# Mutating a minibinder against a Streptomyces PRC domain protein

The target was a PRC domain containing protein from Streptomyces.

Target sequence: MAYDIWTYGERAAHAALLDLTGYRVEATDGFAGTVDKHEPTAGRAHVVVDTAPWIPGRRVIVPAGVVTSVDPDGERLDIGCSKQQIEDAPQFEPGPDRDQDDEEPHRMGLVDYYLAFFR

Starting minibinder: SIVDELRKILEVIRKALLKFYRYIVENAKGDDDYDELMRIHADLVNAYANMAAAVEELAEYFKKHNQ

Folding the sequences together gives this model.
């Protein structure tokens, strides 16, 4: 399948038009954190979720393809994975290097992780 | 600047696409109608996003070439 997890699905495409910073993130089984940062560009679209207070000091990259709905009026973002899947996800690695090809190993780790749950 | 003008146009488009999303939510007649309108909306958002990305590439070009 040519599934691109870095692009919002049709039902959530409006997410690319919004500043999602501060939105409440709801996993399938409850509150999973708040959006710390939003990259809206197709092909690399994702949110960085601050999981405080339930996992203090942790930030998790959630690819756009995992997002199932966005409610701008309620400032709420629903994701298609559980809190356990967020807890187990590869941790966000901060750095200024988004525009370099050597980021590909990190992106492949995220792709492998998230696609394992959507087969 | 050229970049500033393009960004202003893109902002108008962004707002219009958000209005269209709200229209779909408020007016779609059943699931099939909603899905069709959301598909069209997503195509428009993809076009907007491609244009926005290209404008930022142009901004980077000017920045690299001291413009």

Every structure and effect described here comes from a computed model of the interface, not from measurement.

## Around target P72, A16 and L17

The first mutant, R22F+A49L+A53L, was predicted to bind more tightly than the starting design and became the current lead. On binder helix 1, R22 had formed a salt bridge with target D73, whereas F22 rested against target P72, a favorable kind of pairing between aromatic and proline rings. On helix 2, L49 reached target A16 where alanine had made no steady contact, while position 53 still had no lasting partner. The added nonpolar contact may explain the gain, though no single mutation can take the credit.

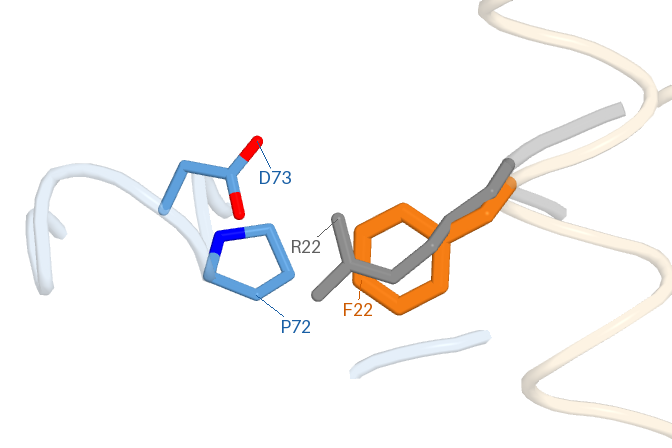
R22F beside target P72 and D73, with the old side chain in gray, the new one in orange and target residues in blue. Dashes in these pictures mark polar contacts in a single prediction; the text counts only contacts that most of the models share.

With L17W+L18Y, predicted binding was far weaker than for the current lead, and the pair was dropped. Both helix 1 leucines had touched target L17, and binder L18 also met target L18. The mutant could not be placed confidently on the target, perhaps because the aromatic rings were too bulky for this leucine cluster.

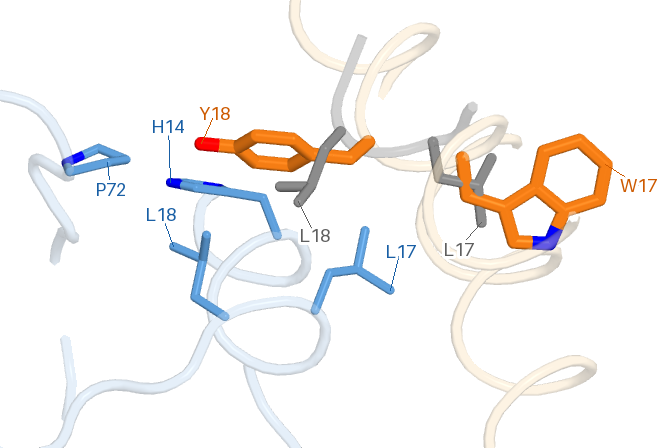
Binder mutations L17W and L18Y with target H14, L17, L18 and P72.

R14Y+L18W was predicted to impair binding severely and was discarded. Binder R14, on helix 1, had lain against target L17 and hydrogen-bonded to its backbone. No reliable binding mode emerged for the mutant. Tyrosine may be unable to reproduce arginine's flexible reach, and tryptophan may crowd the two target leucines.

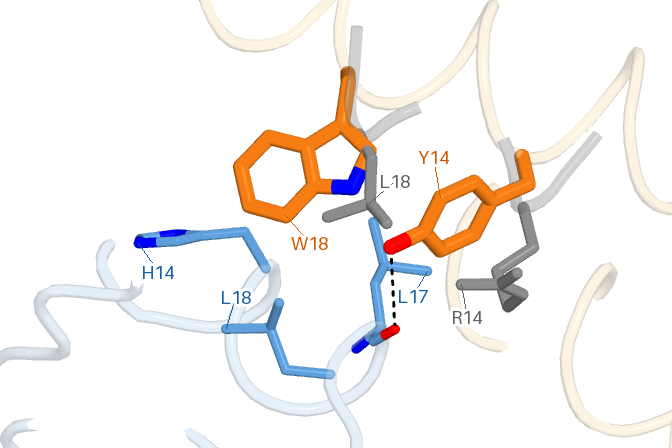
Binder mutations R14Y and L18W with target H14, L17 and L18.

## Target H14 and the binder's second helix

Predicted affinity decreased sharply with Y21L+H41N+V45F, so the current lead stayed. Binder Y21 on helix 1 and H41 on helix 2 had both contacted target H14, with Y21 also reaching target P72. Binder V45 had sat against target A13 and L17. The mutant's placement was uncertain, but removing two rings beside the histidine or forcing a large one into valine's space could each be costly.

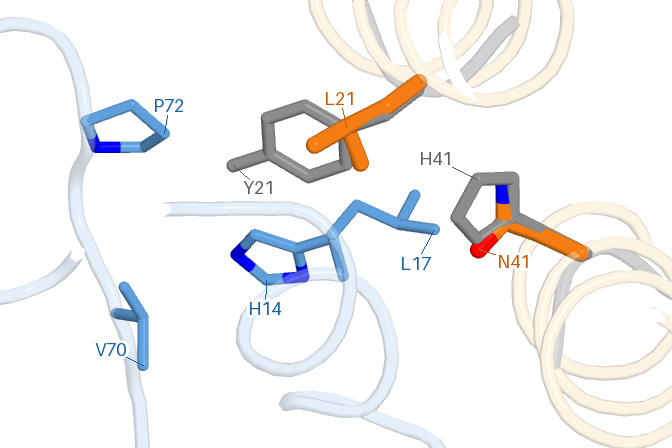
Y21L and H41N, laid onto the earlier design's pose, with target H14, L17, V70 and P72.

L44M+A47G+A52K was predicted to be beneficial, and all three mutations were carried forward. None of these helix 2 positions made steady contact with the target before or after, so the contacts do not explain the gain.

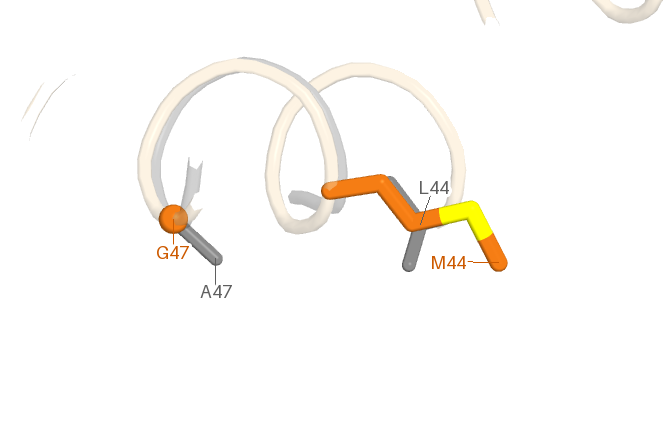
L44M and A47G, with no target residue close enough to be drawn.

For N46Q+E57Q, predicted binding was stronger, making this mutant the current lead. On helix 2, N46 had lacked a steady partner, while Q46 grazed target T7 and A42. Position 57 made no lasting contact in either form. Glutamine's extra methylene may have brought residue 46 within reach, but such light contact is thin evidence.

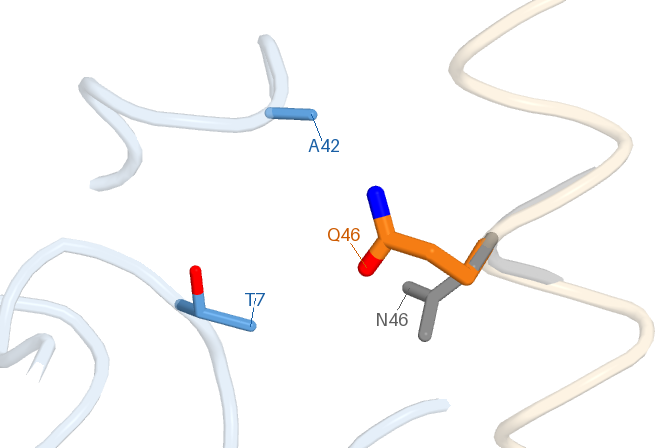
N46Q with target T7 and A42.

## Side chains facing target R11, A16 and L17

The F22M+Y34G+L49M mutant was predicted to bind more weakly and was set aside. Binder M22 only brushed target D73, giving up phenylalanine's contact with target P72. On helix 2, G34 lost the contact that tyrosine had made with target R11, while M49 kept target A16 and added P40.

Unmutated binder residues were affected too: Y21 gained a hydrogen bond to target H14 but left P72, and M38 came away from target R11. The lost packing around P72 and R11 plausibly outweighed the new contacts.

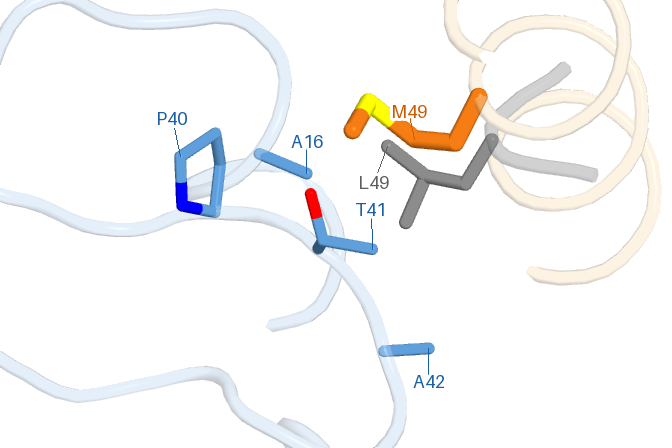
L49M with target A16, P40, T41 and A42.

Y48F+L53H, on helix 2, was predicted to be deleterious and was not kept. Binder F48 still leaned on target L17, as tyrosine had, but H53 lost leucine's faint contact with target T41. Either the missing hydroxyl or the more polar residue at 53 could be responsible.

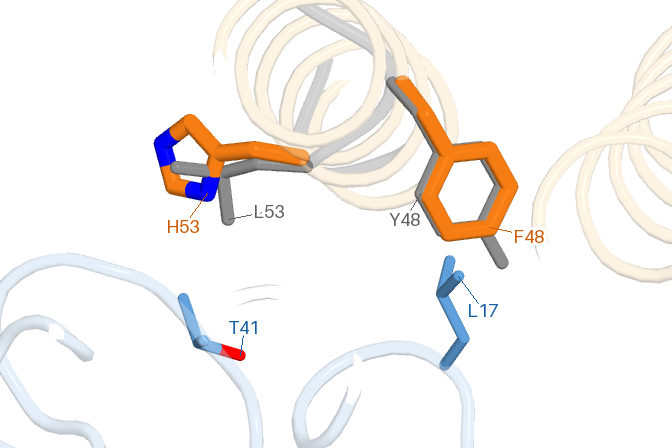
Y48F and L53H with target L17 and T41.

D35Y+R39Y+V45W brought a large decrease in predicted affinity, leaving the current lead in place. Along helix 2, D35 had formed a salt bridge with target R11, R39 had lain against target E10, and V45 had touched target L17. The mutant had no dependable modelled position. Tyrosines would remove the charge complementarity at 35 and 39, and tryptophan may not fit at 45.

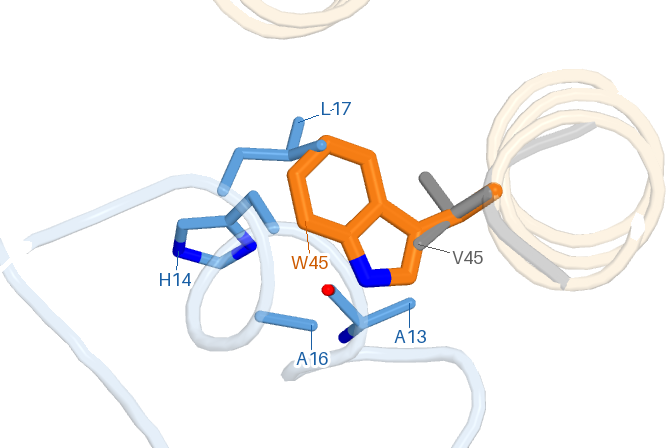
V45W, laid onto the earlier design's pose, with target A13, H14, A16 and L17.

Y21Q+L49W was predicted to bind far more weakly and was dropped. Binder Y21 had spanned target H14 and P72, and L49 had covered target A16. The new complex was too uncertain to read contacts from. Glutamine lacks tyrosine's broad, flat ring, and tryptophan may have overfilled the space that leucine occupied.

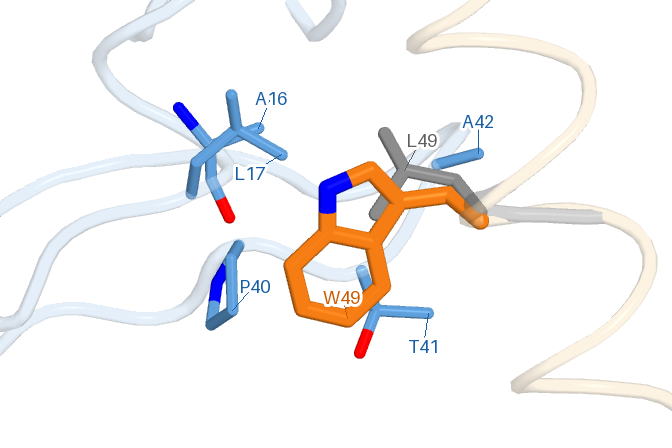
L49W, laid onto the earlier design's pose, with target A16, L17, P40, T41 and A42.

## The rim near target A42 and beyond

Predicted affinity increased with V12K+N50Q, and both mutations joined the current lead. Position 12 on helix 1 had no steady target contact as valine or lysine, and position 50 on helix 2 skimmed target A42 as either amide. The contacts offer no clear reason for the gain.

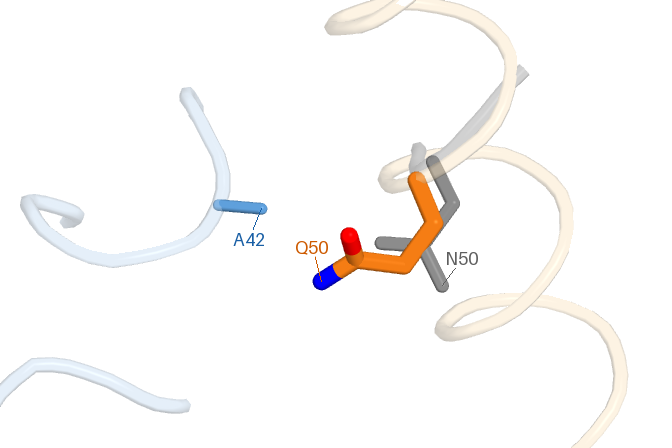
N50Q with target A42.

V55T+K64R was predicted to be roughly neutral and was not adopted. Neither helix 2 position engaged the target before or after, which fits the lack of an effect.

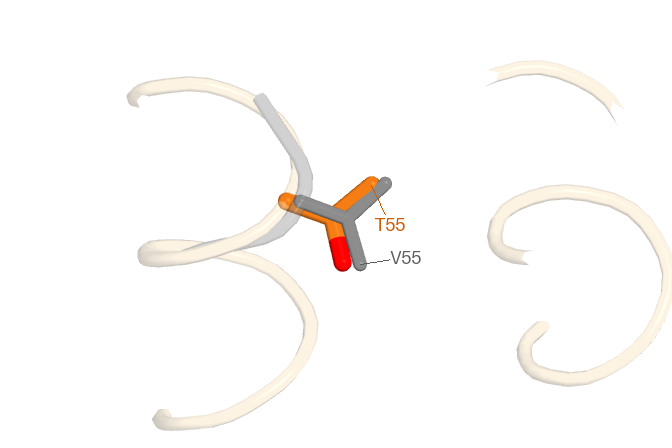
V55T, with no target residue near enough to be shown.

## The target helix from A13 to L17

With R14S+M38Y+V45I, predicted binding was much weaker, and the current lead was retained. Binder S14 made only glancing contact with target L17 and lost arginine's hydrogen bond to its backbone. Binder Y38 still met target R11, while I45 kept target A13 and L17 and added H14. Losing R14 is the most visible suspect, although the larger residues at 38 and 45 may also have fitted poorly.

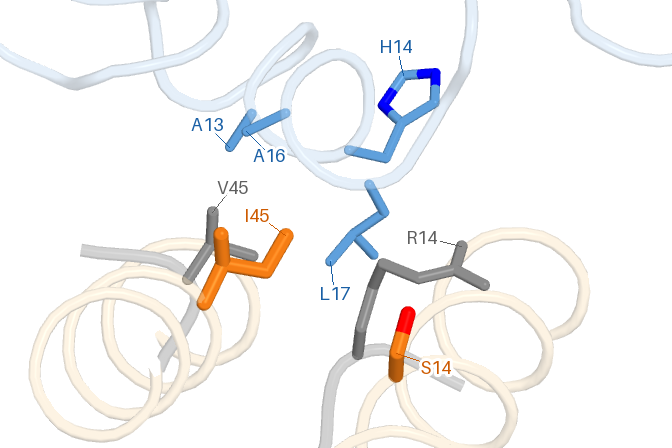
V45I and R14S with target A13, H14, A16 and L17.

D33S+L49A+A54G was predicted to be strongly deleterious and was discarded. Returning binder position 49 to alanine removed its contact with target A16, and binder M38 also lost touch with target R11. Positions 33 and 54, on the same helix, had no steady partners either way. The result supports a role for L49, though glycine at 54 could also have destabilized helix 2.

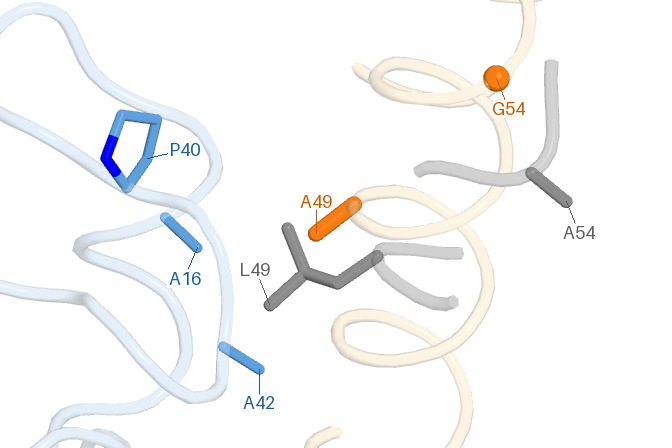
L49A and A54G with target A16, P40 and A42.

The L18F+Y48E mutant was predicted to bind much more weakly and went no further. Binder L18 and Y48 had both contacted target L17, with binder L18 also meeting target L18. No trustworthy arrangement was found for the mutant. Glutamate would put a charge beside a nonpolar side chain, and an aromatic ring at 18 may again have been the wrong shape.

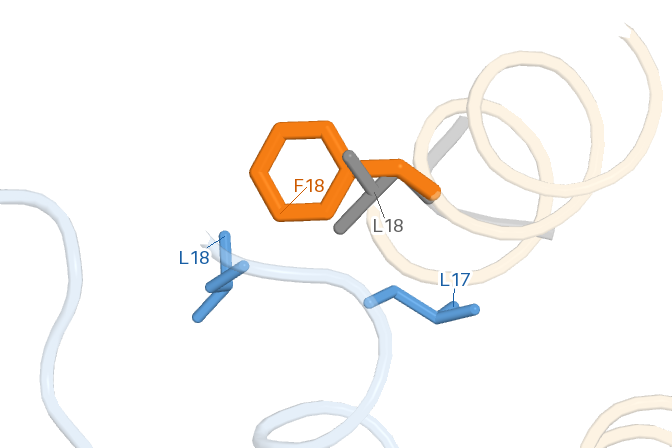
Binder mutation L18F with target L17 and L18.

## Target T41, A42 and R44

Q46A+L53D was predicted to impair binding, so the current lead stood. Binder A46 lost glutamine's light contact with target T7. Binder D53 formed a salt bridge with target R44 in place of leucine's marginal contacts with target T41 and A42. Charged groups must shed water to pair, so the new bridge may have gained too little to offset the losses.

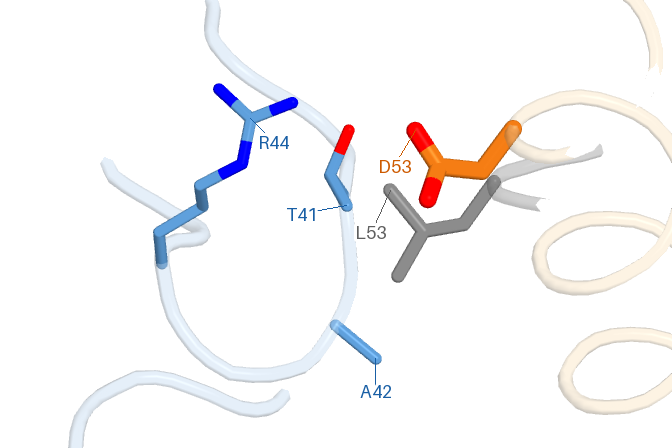
L53D with target T41, A42 and R44.

## The whole interface

The best design carried V12K+R22F+L44M+N46Q+A47G+A49L+N50Q+A52K+A53L+E57Q. Its interface was modelled with confidence, and its predicted binding was far stronger than that of the starting design.

Its sequence: SIVDELRKILEKIRKALLKFYFYIVENAKGDDDYDELMRIHADMVQGYLQMKLAVEQLAEYFKKHNQ

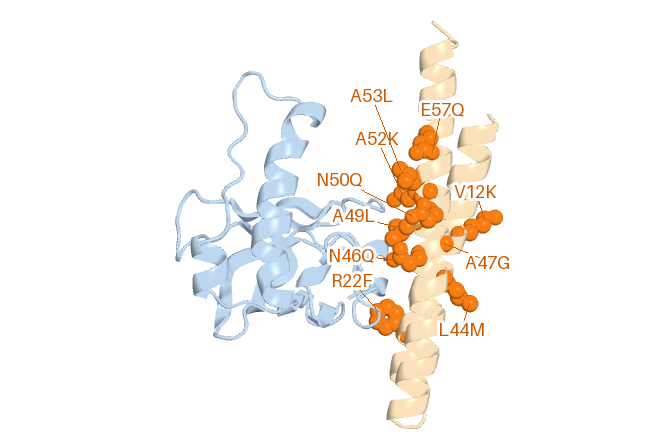
The final complex, with the target in pale blue, the binder in pale orange and side chains that differ from the start as orange spheres.

The predictions favor a binder that surrounds target L17 with leucines at binder positions 17 and 18, a compact valine at 45 and tyrosine at 48, while arginine at 14 hydrogen-bonds to the target backbone. They also favor rings against rings: binder Y21 and H41 on target H14, and binder Y21 and F22 on target P72. A mid-sized nonpolar residue such as leucine at 49 covers target A16. At the charged end of the site, binder D35 and M38 meet target R11, while binder R39 and A42 meet target E10.

Because the mutations came in groups, each preference is an inference. With that caveat, the predictions argue against aromatic bulk at binder positions 17, 18, 45 and 49, against shortening 14 or 49, and against removing the rings at 21, 22 and 41. They also disfavor losing the charges at 35 and 39, placing an acid at 48, or making 53 polar.